Side-chain recognition between a minibinder and a DNA specificity domain

The starting design was a helical minibinder of 75 residues, and its target was a type I restriction modification DNA specificity domain-containing protein from Eubacteriales. All structures and binding outcomes here are computed predictions, not assay results.

Starting design: MREKMTLEEVIKEFEQLAKIMRELGGDPEDFIKKYEYFLENIKNEDEKVEALIDLLDDIEMEIFDLLAEREEEEE

Target: MKIGNASKINVYSGQIISRVEAKDEVGDNVLEERKVLIPKAISNGRVNHSDLGIVKLKKSVDAERITKKGDVVLKLSTPYDAAYIEEDDEGLVVPSFCCIIRIGKEAKINPEFLVAYLNTSYARELLKAKVAGSTMPMIKISDVKDFEVPDISITKQQTLGEAYSLSCHKQSVLKDLLLNEQKIIENVLMNTVKEALAND

Predicted structure:
Amino acid sequence: MKIGNASKINVYSGQIISRVEAKDEVGDNVLEERKVLIPKAISNGRVNHSDLGIVKLKKSVDAERITKKGDVVLKLSTPYDAAYIEEDDEGLVVPSFCCIIRIGKEAKINPEFLVAYLNTSYARELLKAKVAGSTMPMIKISDVKDFEVPDISITKQQTLGEAYSLSCHKQSVLKDLLLNEQKIIENVLMNTVKEALAND
Amino acid sequence: MREKMTLEEVIKEFEQLAKIMRELGGDPEDFIKKYEYFLENIKNEDEKVEALIDLLDDIEMEIFDLLAEREEEEE
Repeated sequence: MKIGNASKINVYSGQIISRVEAKDEVGDNVLEERKVLIPKAISNGRVNHSDLGIVKLKKSVDAERITKKGDVVLKLSTPYDAAYIEEDDEGLVVPSFCCIIRIGKEAKINPEFLVAYLNTSYARELLKAKVAGSTMPMIKISDVKDFEVPDISITKQQTLGEAYSLSCHKQSVLKDLLLNEQKIIENVLMNTVKEALAND
Repeated sequence: MREKMTLEEVIKEFEQLAKIMRELGGDPEDFIKKYEYFLENIKNEDEKVEALIDLLDDIEMEIFDLLAEREEEEE
């Protein structure tokens, strides 16, 4: 099933940031500041809030380019990371390097399953192949709309999507635990080193 | 992904992105100045690679803005 042919699914291009960004150099007035998806914030099926950017806006951004719970965001360049938008991820500006796949309640594609599938090495190689031999090495919105999703029952998609999302959450927690352990031992070591240096 | 790039890979990718930007009618000069500054002035290789990866993200975002502008002109 092509994403673009699926009932109740819309694919939106991200915001051209240069059209809405306030720049100090030309004296633009800042209407508001908003968090923005930058490439590093999209990894492991999720949005990483500590990696979000901030954009100063001189005008508002349309709702199609602001994240809503249930959205799938997809990077349009390698490695084509996809992320599922949770309730806590709402309200982010989506730049033009991503597209937004907005999936209706009655759609035959489950959004969490779609993220799981897009993040497989199999799907990534299919996306990479679309630009092989192209003068444009980045995929386009039309390439996303033409992309085929496996014909799997919605019930099975829901089961696999939930399992994938749980796995991504577990991996995020384990990563944070690892980093915290590294910080703890480094702090202990440096306190000792600082004391030794001060006594000399 | 970012943690796995070598300095050589980052340099190659930046040069490719700068070339693409020129082909799209953009001007990569400010990005090239930052790139050269990071190469010459950041001594720690891990910090250098990280700064250059952030620069790759920045130029890529502008390239996509240029691509999106061209698509709207074709309508």

The binder rested mainly on its third helix. At the centre, its Met61 lay against target Ile38, Pro39, Pro95 and Phe97, with binder Phe64 and Asp65 close by. Acidic residues flanked this core, binder Asp54 pairing with target Lys40, and binder Glu69 and Glu72 with target Arg19. From the first helix, Leu24 reached target Met136. A script chose the edits, always in the binder, and applied each set to the running best.

Step 1. The first edits were p.Arg2Met, p.Phe64Glu and p.Glu71Asn. Arg2, in the N-terminal loop, lay against target Lys40; Phe64 nestled among target Leu76, Ser77, Ser96, Phe97 and Met138; Glu71 grazed target Lys140. Predicted binding was far weaker than for the starting design. No reliable pose emerged, plausibly because a carboxylate is costly to bury in a largely nonpolar site, although that edit was not tested alone.

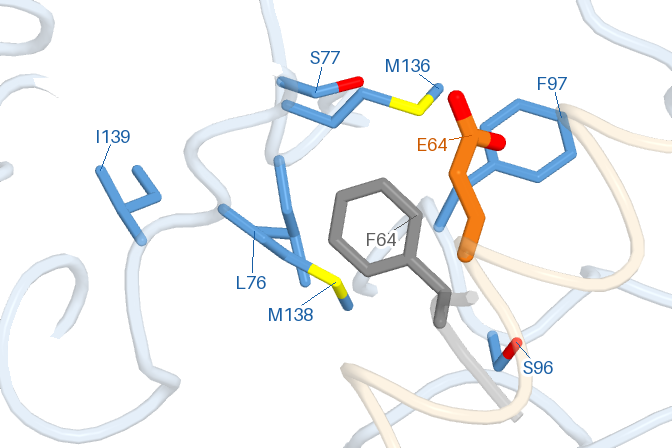
Binder edit p.Phe64Glu is shown with the old side chain gray, the new one orange, and target residues including Leu76, Phe97 and Met138 blue. Each close-up shows one of several predicted models, with close polar atoms joined by dashes; only those that persist from model to model count as bonds in the text.

Step 2. This step combined p.Glu29Ser, p.Ile63Val and p.Phe64His. Glu29, on the second helix, had no lasting target contact, Ile63 leaned on target Met138, and Phe64 filled the central site. The variant came out ahead in the prediction and became the running best. His64 kept most of the ring's packing and hydrogen-bonded to target Ser77, while Val63 only brushed target Met138 and Ser29 stayed clear. Binder Glu3 gained a salt bridge to target Lys175, and binder Ile20 met target Met138. A ring with a polar edge may suit this mixed site, though the credit belongs to the edits jointly.

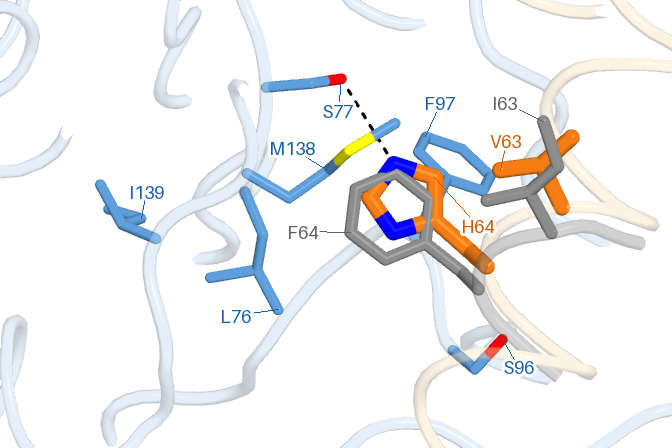
Edits p.Phe64His and p.Ile63Val appear with target Leu76, Ser77, Phe97 and Met138.

Step 3. Next came p.Glu3Asp and p.Glu60Met. Loop residue Glu3 paired with target Lys175, and Glu60, on the third helix, hydrogen-bonded to target Ser77. Predicted binding was essentially unchanged, and neither edit was kept. Asp3 found no steady partner, while Met60 settled on target Pro39. Either the lost polar contacts were worth little or the new packing offset them.

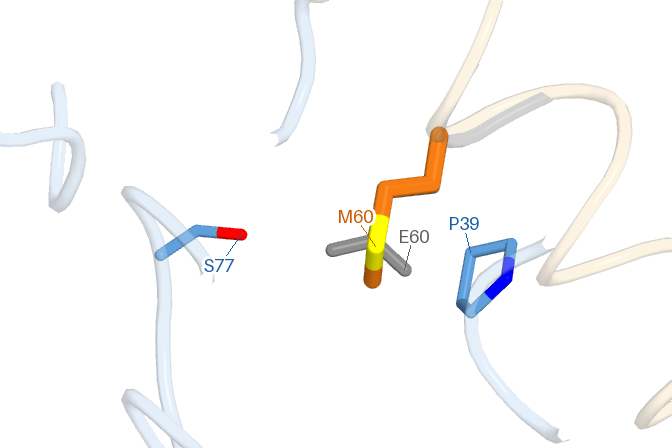
Edit p.Glu60Met is drawn beside target Pro39 and Ser77.

Step 4. Both p.Asp57Glu and p.Glu69Lys altered the third helix. Asp57 touched target Pro39 and hydrogen-bonded to the backbone of target Lys40; Glu69 lay on target Ile16 and paired with target Arg19. The design fell far behind in the prediction and was dropped. Glu57 still packed but lost the backbone bond. Lys69 hydrogen-bonded to target Ser18, yet put a positive charge against target Arg19, and binder Glu60 let go of target Ser77. Charge reversal and the longer acid may both have contributed.

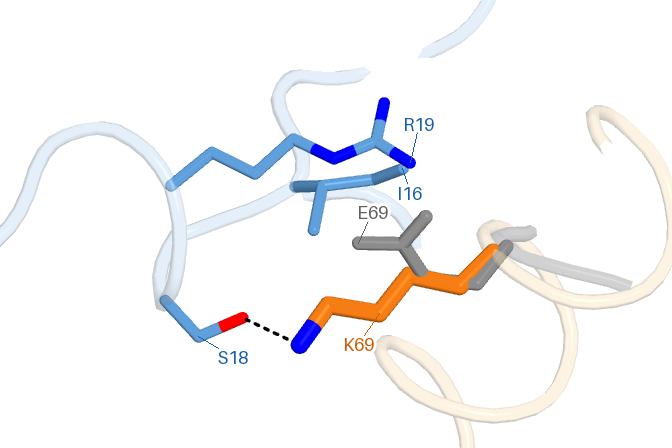
Edit p.Glu69Lys is seen with target Ile16, Ser18 and Arg19.

Step 5. The edits were p.Leu17Ile, p.Glu23Asn and p.Asp57Val. On the first helix, Leu17 skimmed target Met138 and Glu23 skimmed target Thr135 and Met136, while Asp57 held the backbone of target Lys40. Much weaker predicted binding ruled the set out. The binder could not be placed with confidence. Valine is a reasonable suspect, since its side chain cannot hydrogen-bond and its branching suits helices poorly.

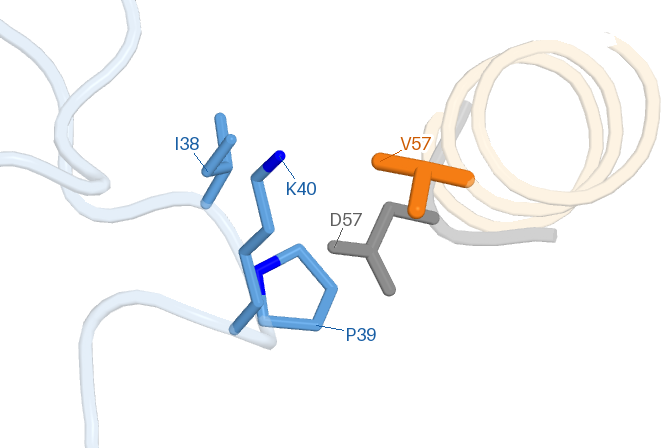
Edit p.Asp57Val appears near target Ile38, Pro39 and Lys40.

Step 6. Here p.Met1Ser accompanied p.Glu23Lys. Met1 had faint contact with target Pro79 and Asp81, as did Glu23 with target Thr135 and Met136. Predicted binding was stronger, and both edits entered the running best. Ser1 grazed target Ser43 and Asp81, and Lys23 lay against target Met136. Binder Arg2 now packed against target Pro39 and Lys40, and binder Asp57 against that same lysine. The methylene chain of Lys23 may have suited the methionine, or a smaller first residue may have let the loop settle.

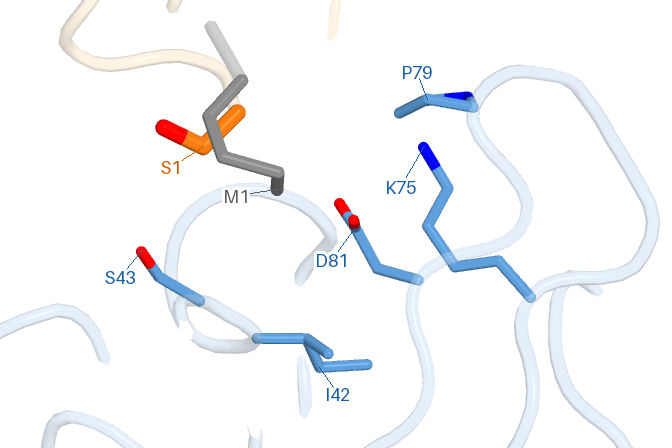
Edit p.Met1Ser is shown with target Ser43, Pro79 and Asp81.

Step 7. This step introduced p.Glu13Lys, p.Asp65Asn and p.Glu72Arg. Glu13, on the first helix, scarcely reached target Thr78, and Glu72 paired with target Arg19. Asp65 hydrogen-bonded to target Ser96 and to the backbone of target Ile17 and Ser18. The prediction put the variant far behind, and it was discarded. With no dependable pose, the cause remained uncertain. Backbone amides at the start of a helix generally favor a carboxylate over a neutral amide, and Arg72 may also have repelled target Arg19.

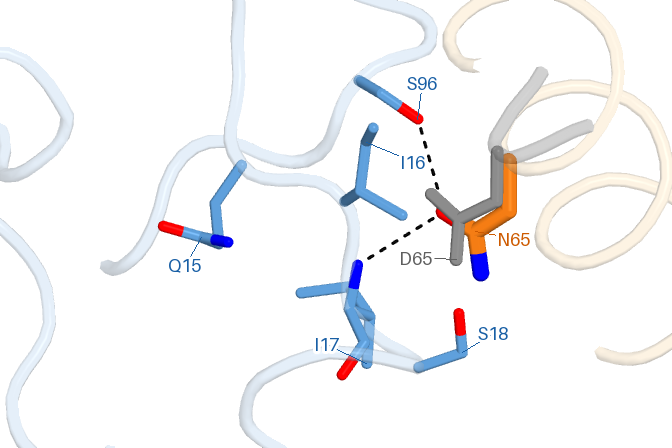
Edit p.Asp65Asn is drawn among target Ile16, Ile17, Ser18 and Ser96.

Step 8. The third helix received p.Glu60Met, p.Leu67Ile and p.Glu72Leu. Glu60 by now paired with target Lys75 as well as bonding to target Ser77; Leu67 rested on target Met138, and Glu72 paired with target Arg19. Predicted binding weakened, so the running best stood. Met60 moved onto target Pro39 and Ile67 stayed on target Met138, but Leu72 only brushed target Ile16 and Arg19. Binder Arg2 and Ile20 also lost packing. Since p.Glu60Met had been tolerated in step 3, the cost may have come from the other edits or from losing the newer bridge to target Lys75.

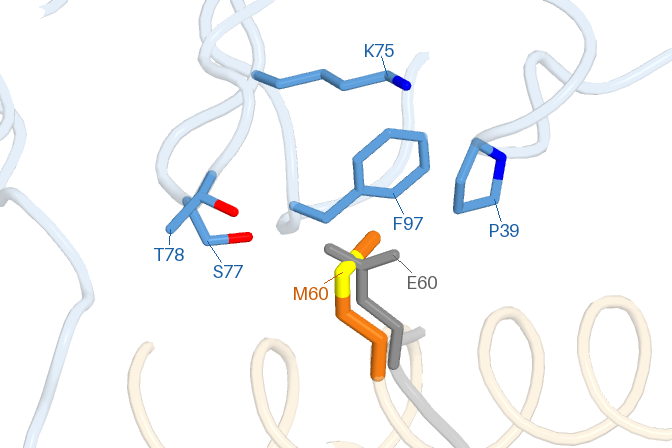
Edit p.Glu60Met appears with target Pro39, Lys75 and Ser77.

Step 9. The edits p.Lys12Ala and p.Leu17Trp lay in the first helix, where Lys12 had no regular target partner and Leu17 just reached target Met138. The variant drew about level in the prediction and was not adopted. Trp17 packed against target Ser77 and Met138, while target Pro39 gained contact with binder Glu60 and lost it with binder Arg2. The added bulk brought no evident benefit, which the contacts did not clearly explain.

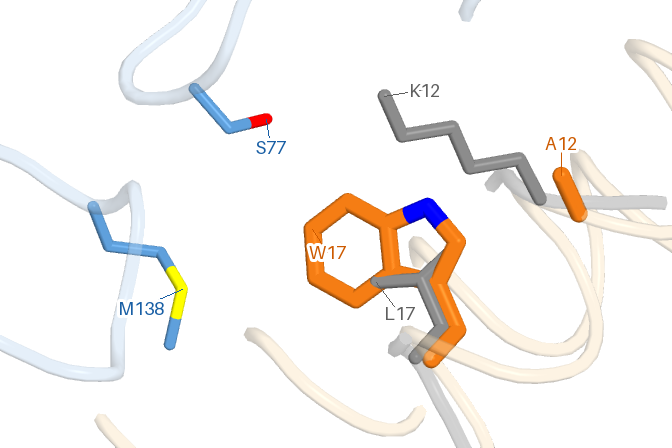
Edits p.Leu17Trp and p.Lys12Ala are shown with target Ser77 and Met138.

Step 10. This step joined p.Glu13Ser, p.Ile20Tyr and p.Asp65Ile. Glu13 grazed target Thr78, Ile20 on the first helix covered target Met136, Pro137 and Met138, and Asp65 bonded to target Ile17, Ser18 and Ser96. Predicted binding was far weaker, and nothing was carried forward. No convincing complex was modelled. Isoleucine would presumably leave the target's backbone amides unpartnered, though tyrosine might also have crowded the methionine loop.

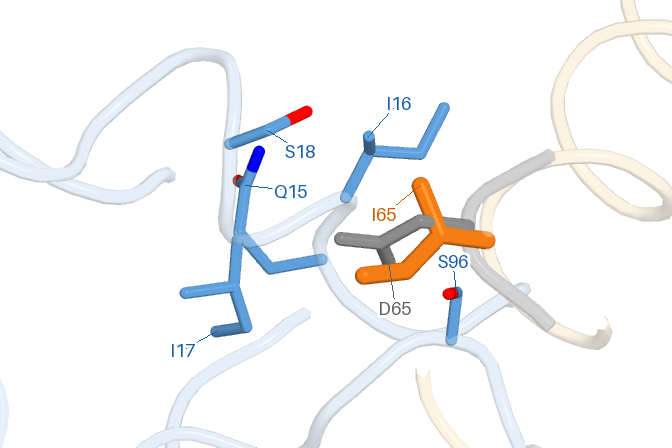
Edit p.Asp65Ile is seen beside target Ile16, Ile17, Ser18 and Ser96.

Step 11. The edits were p.Leu17Phe, p.Asp57Glu and p.Glu69Ala. Leu17 lightly touched target Met138, Asp57 engaged target Pro39 and Lys40, and Glu69 engaged target Ile16 and Arg19. This design came out behind in the prediction and was set aside. Phe17 merely skimmed target Ser77, and Glu57 this time kept the backbone bond, although binder Arg2 lost its packing. Ala69 gave up the salt bridge and most of its contact. The smaller loss than in step 4 was consistent with removal of a charge costing less than reversal.

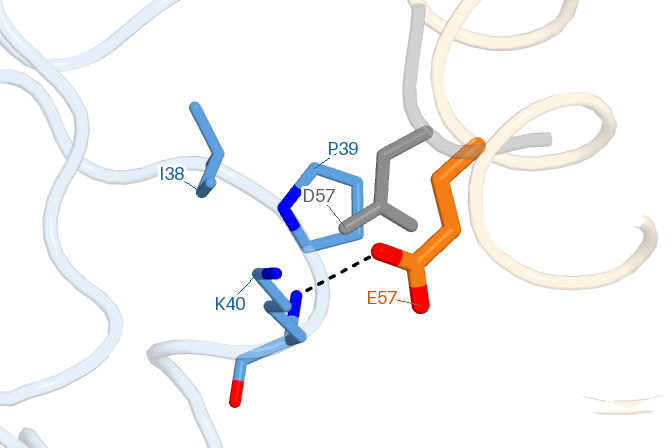
Edit p.Asp57Glu is drawn with target Ile38, Pro39 and Lys40.

Step 12. Here p.Ile20Met came with p.Glu72Asp. Ile20 lay across target Met136, Pro137 and Met138, and Glu72 formed a salt bridge to target Arg19. The result was weaker predicted binding, with no change to the running best. Met20 no longer covered target Met136, binder Arg2 left target Pro39, and Asp72 kept the bridge. The contacts gave no clear cause; a more flexible side chain at 20 or a shorter reach at 72 may have mattered.

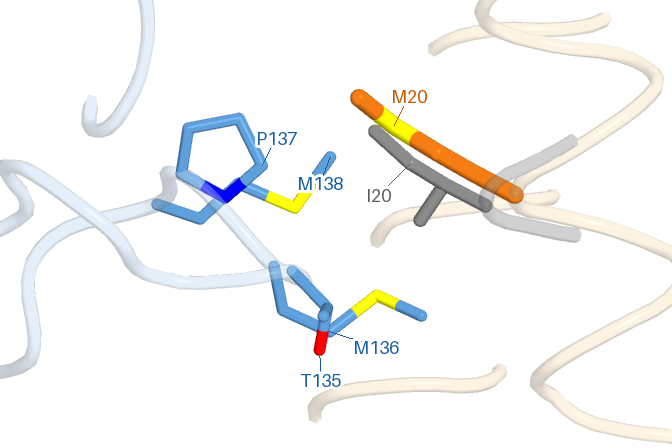
Edit p.Ile20Met appears against target Thr135, Met136, Pro137 and Met138.

Step 13. The next pair was p.Gln16Phe and p.Glu60Asp. Gln16, on the first helix, brushed target Pro137, while Glu60 held target Lys75 and Ser77. In the prediction the pair came out behind, and it was not retained. Phe16 packed against target Pro137, but Asp60 lost both polar interactions, and binder Arg2 and Asp57 shed some packing. Aspartate was probably too short to reach, and it lacked the compensating packing that methionine had offered.

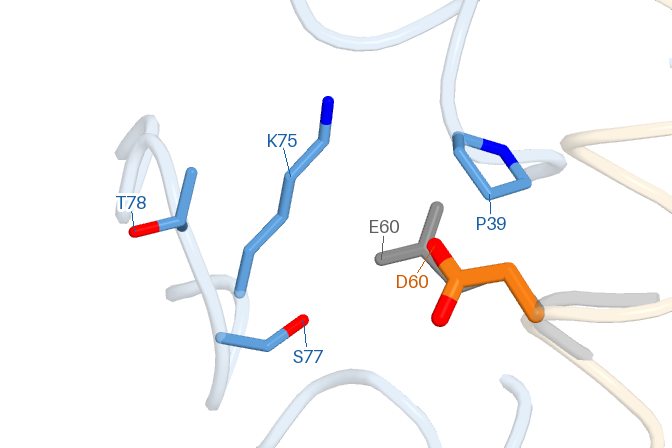
Edit p.Glu60Asp is shown near target Pro39, Lys75 and Ser77.

Step 14. This step combined p.Glu3Ile, p.Ile20Val and p.Asp57Glu. Glu3 paired with target Lys175, Ile20 covered target Met136 to Met138, and Asp57 gripped target Pro39 and Lys40. Predicted binding was much weaker, and the edits were dropped. Ile3 had no steady partner, Val20 only skimmed the methionine loop, and Glu57 kept target Pro39 but lost target Lys40, backbone bond included. Binder Arg2 also came away. Every design with Glu57 had fallen behind, suggesting that length mattered there, though that edit never came alone.

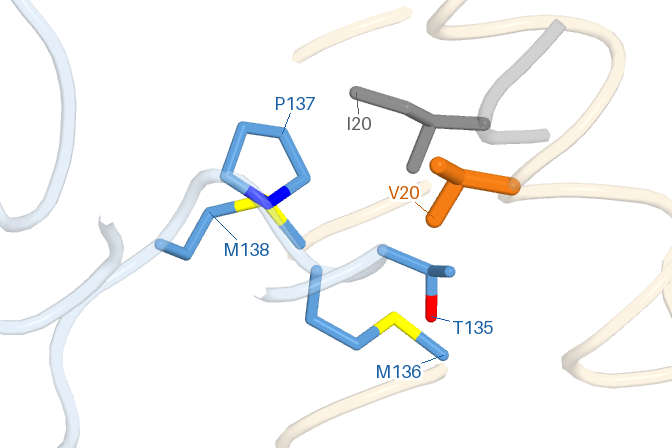
Edit p.Ile20Val is drawn beside target Thr135, Met136, Pro137 and Met138.

Step 15. The edits p.Asp65Tyr and p.Glu72Trp replaced acids with aromatic residues. Asp65 bonded to target Ile17, Ser18 and Ser96, and Glu72 paired with target Arg19. The variant finished far behind in the prediction and was rejected. As with the other replacements of Asp65, no trustworthy pose remained. The site probably needed a compact carboxylate, although losing the acid at 72 may have added to the damage.

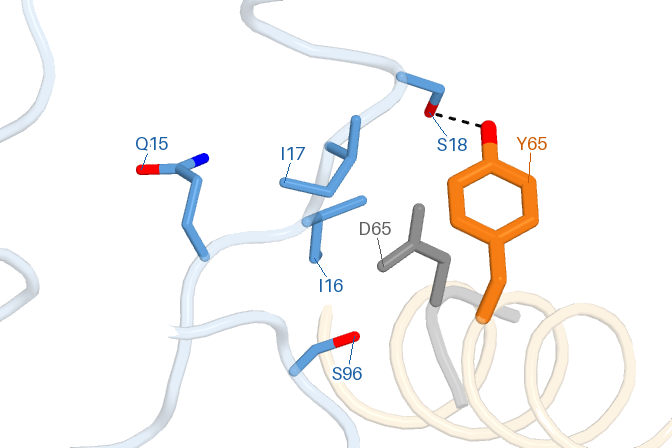
Edit p.Asp65Tyr appears among target Ile16, Ile17, Ser18 and Ser96.

Step 16. Here p.Ile20Val was paired with p.Glu47Ala. Ile20 rested on target Met136 to Met138, whereas Glu47, on the third helix, made no lasting target contact. Predicted binding stayed about the same, and the running best was retained. Val20 held target Pro137 and Met138 but not Met136, Ala47 remained clear, and binder Asp57 lost its packing on target Lys40. Valine thus seemed tolerable, pointing toward the other edits in step 14, and the lost contact with target Met136 seemed insufficient to explain step 12.

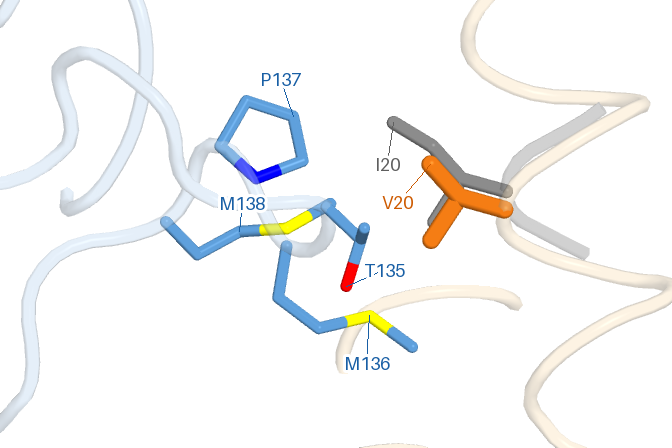
Edit p.Ile20Val is seen with target Thr135, Met136, Pro137 and Met138.

The overall best was the design from step 6, carrying p.Met1Ser, p.Glu23Lys, p.Glu29Ser, p.Ile63Val and p.Phe64His. It came out ahead of the start in the prediction, with a confidently modelled interface.

Final design: SREKMTLEEVIKEFEQLAKIMRKLGGDPSDFIKKYEYFLENIKNEDEKVEALIDLLDDIEMEVHDLLAEREEEEE

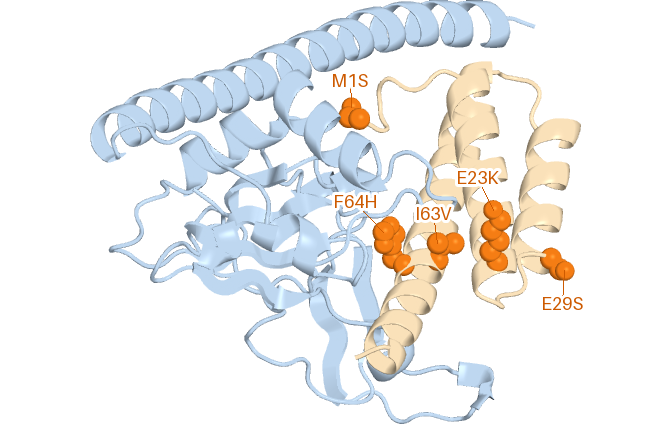
The final complex is shown with the target pale blue, the binder pale orange, and side chains that differ from the start as orange spheres.

The predictions favored a third helix with a packed centre and acidic flanks, though grouped edits make each preference an inference. At the centre, binder Met61 supplied nonpolar packing, His64 a ring able to hydrogen-bond to target Ser77, and Asp65 a short acid for the backbone of target Ile17 and Ser18. On the flanks, the favored design placed Asp54 and Asp57 at target Lys40, Glu60 at target Lys75, and Glu69 and Glu72 at target Arg19. Aliphatic surfaces at binder positions 20, 23, 24 and 67 covered the target's methionine loop, with isoleucine or valine acceptable at 20. The predictions disfavored designs that replaced Asp57 or Asp65, put an acid at 64, shortened the glutamate at 60 or 72, or removed or reversed the negative charges facing target Arg19.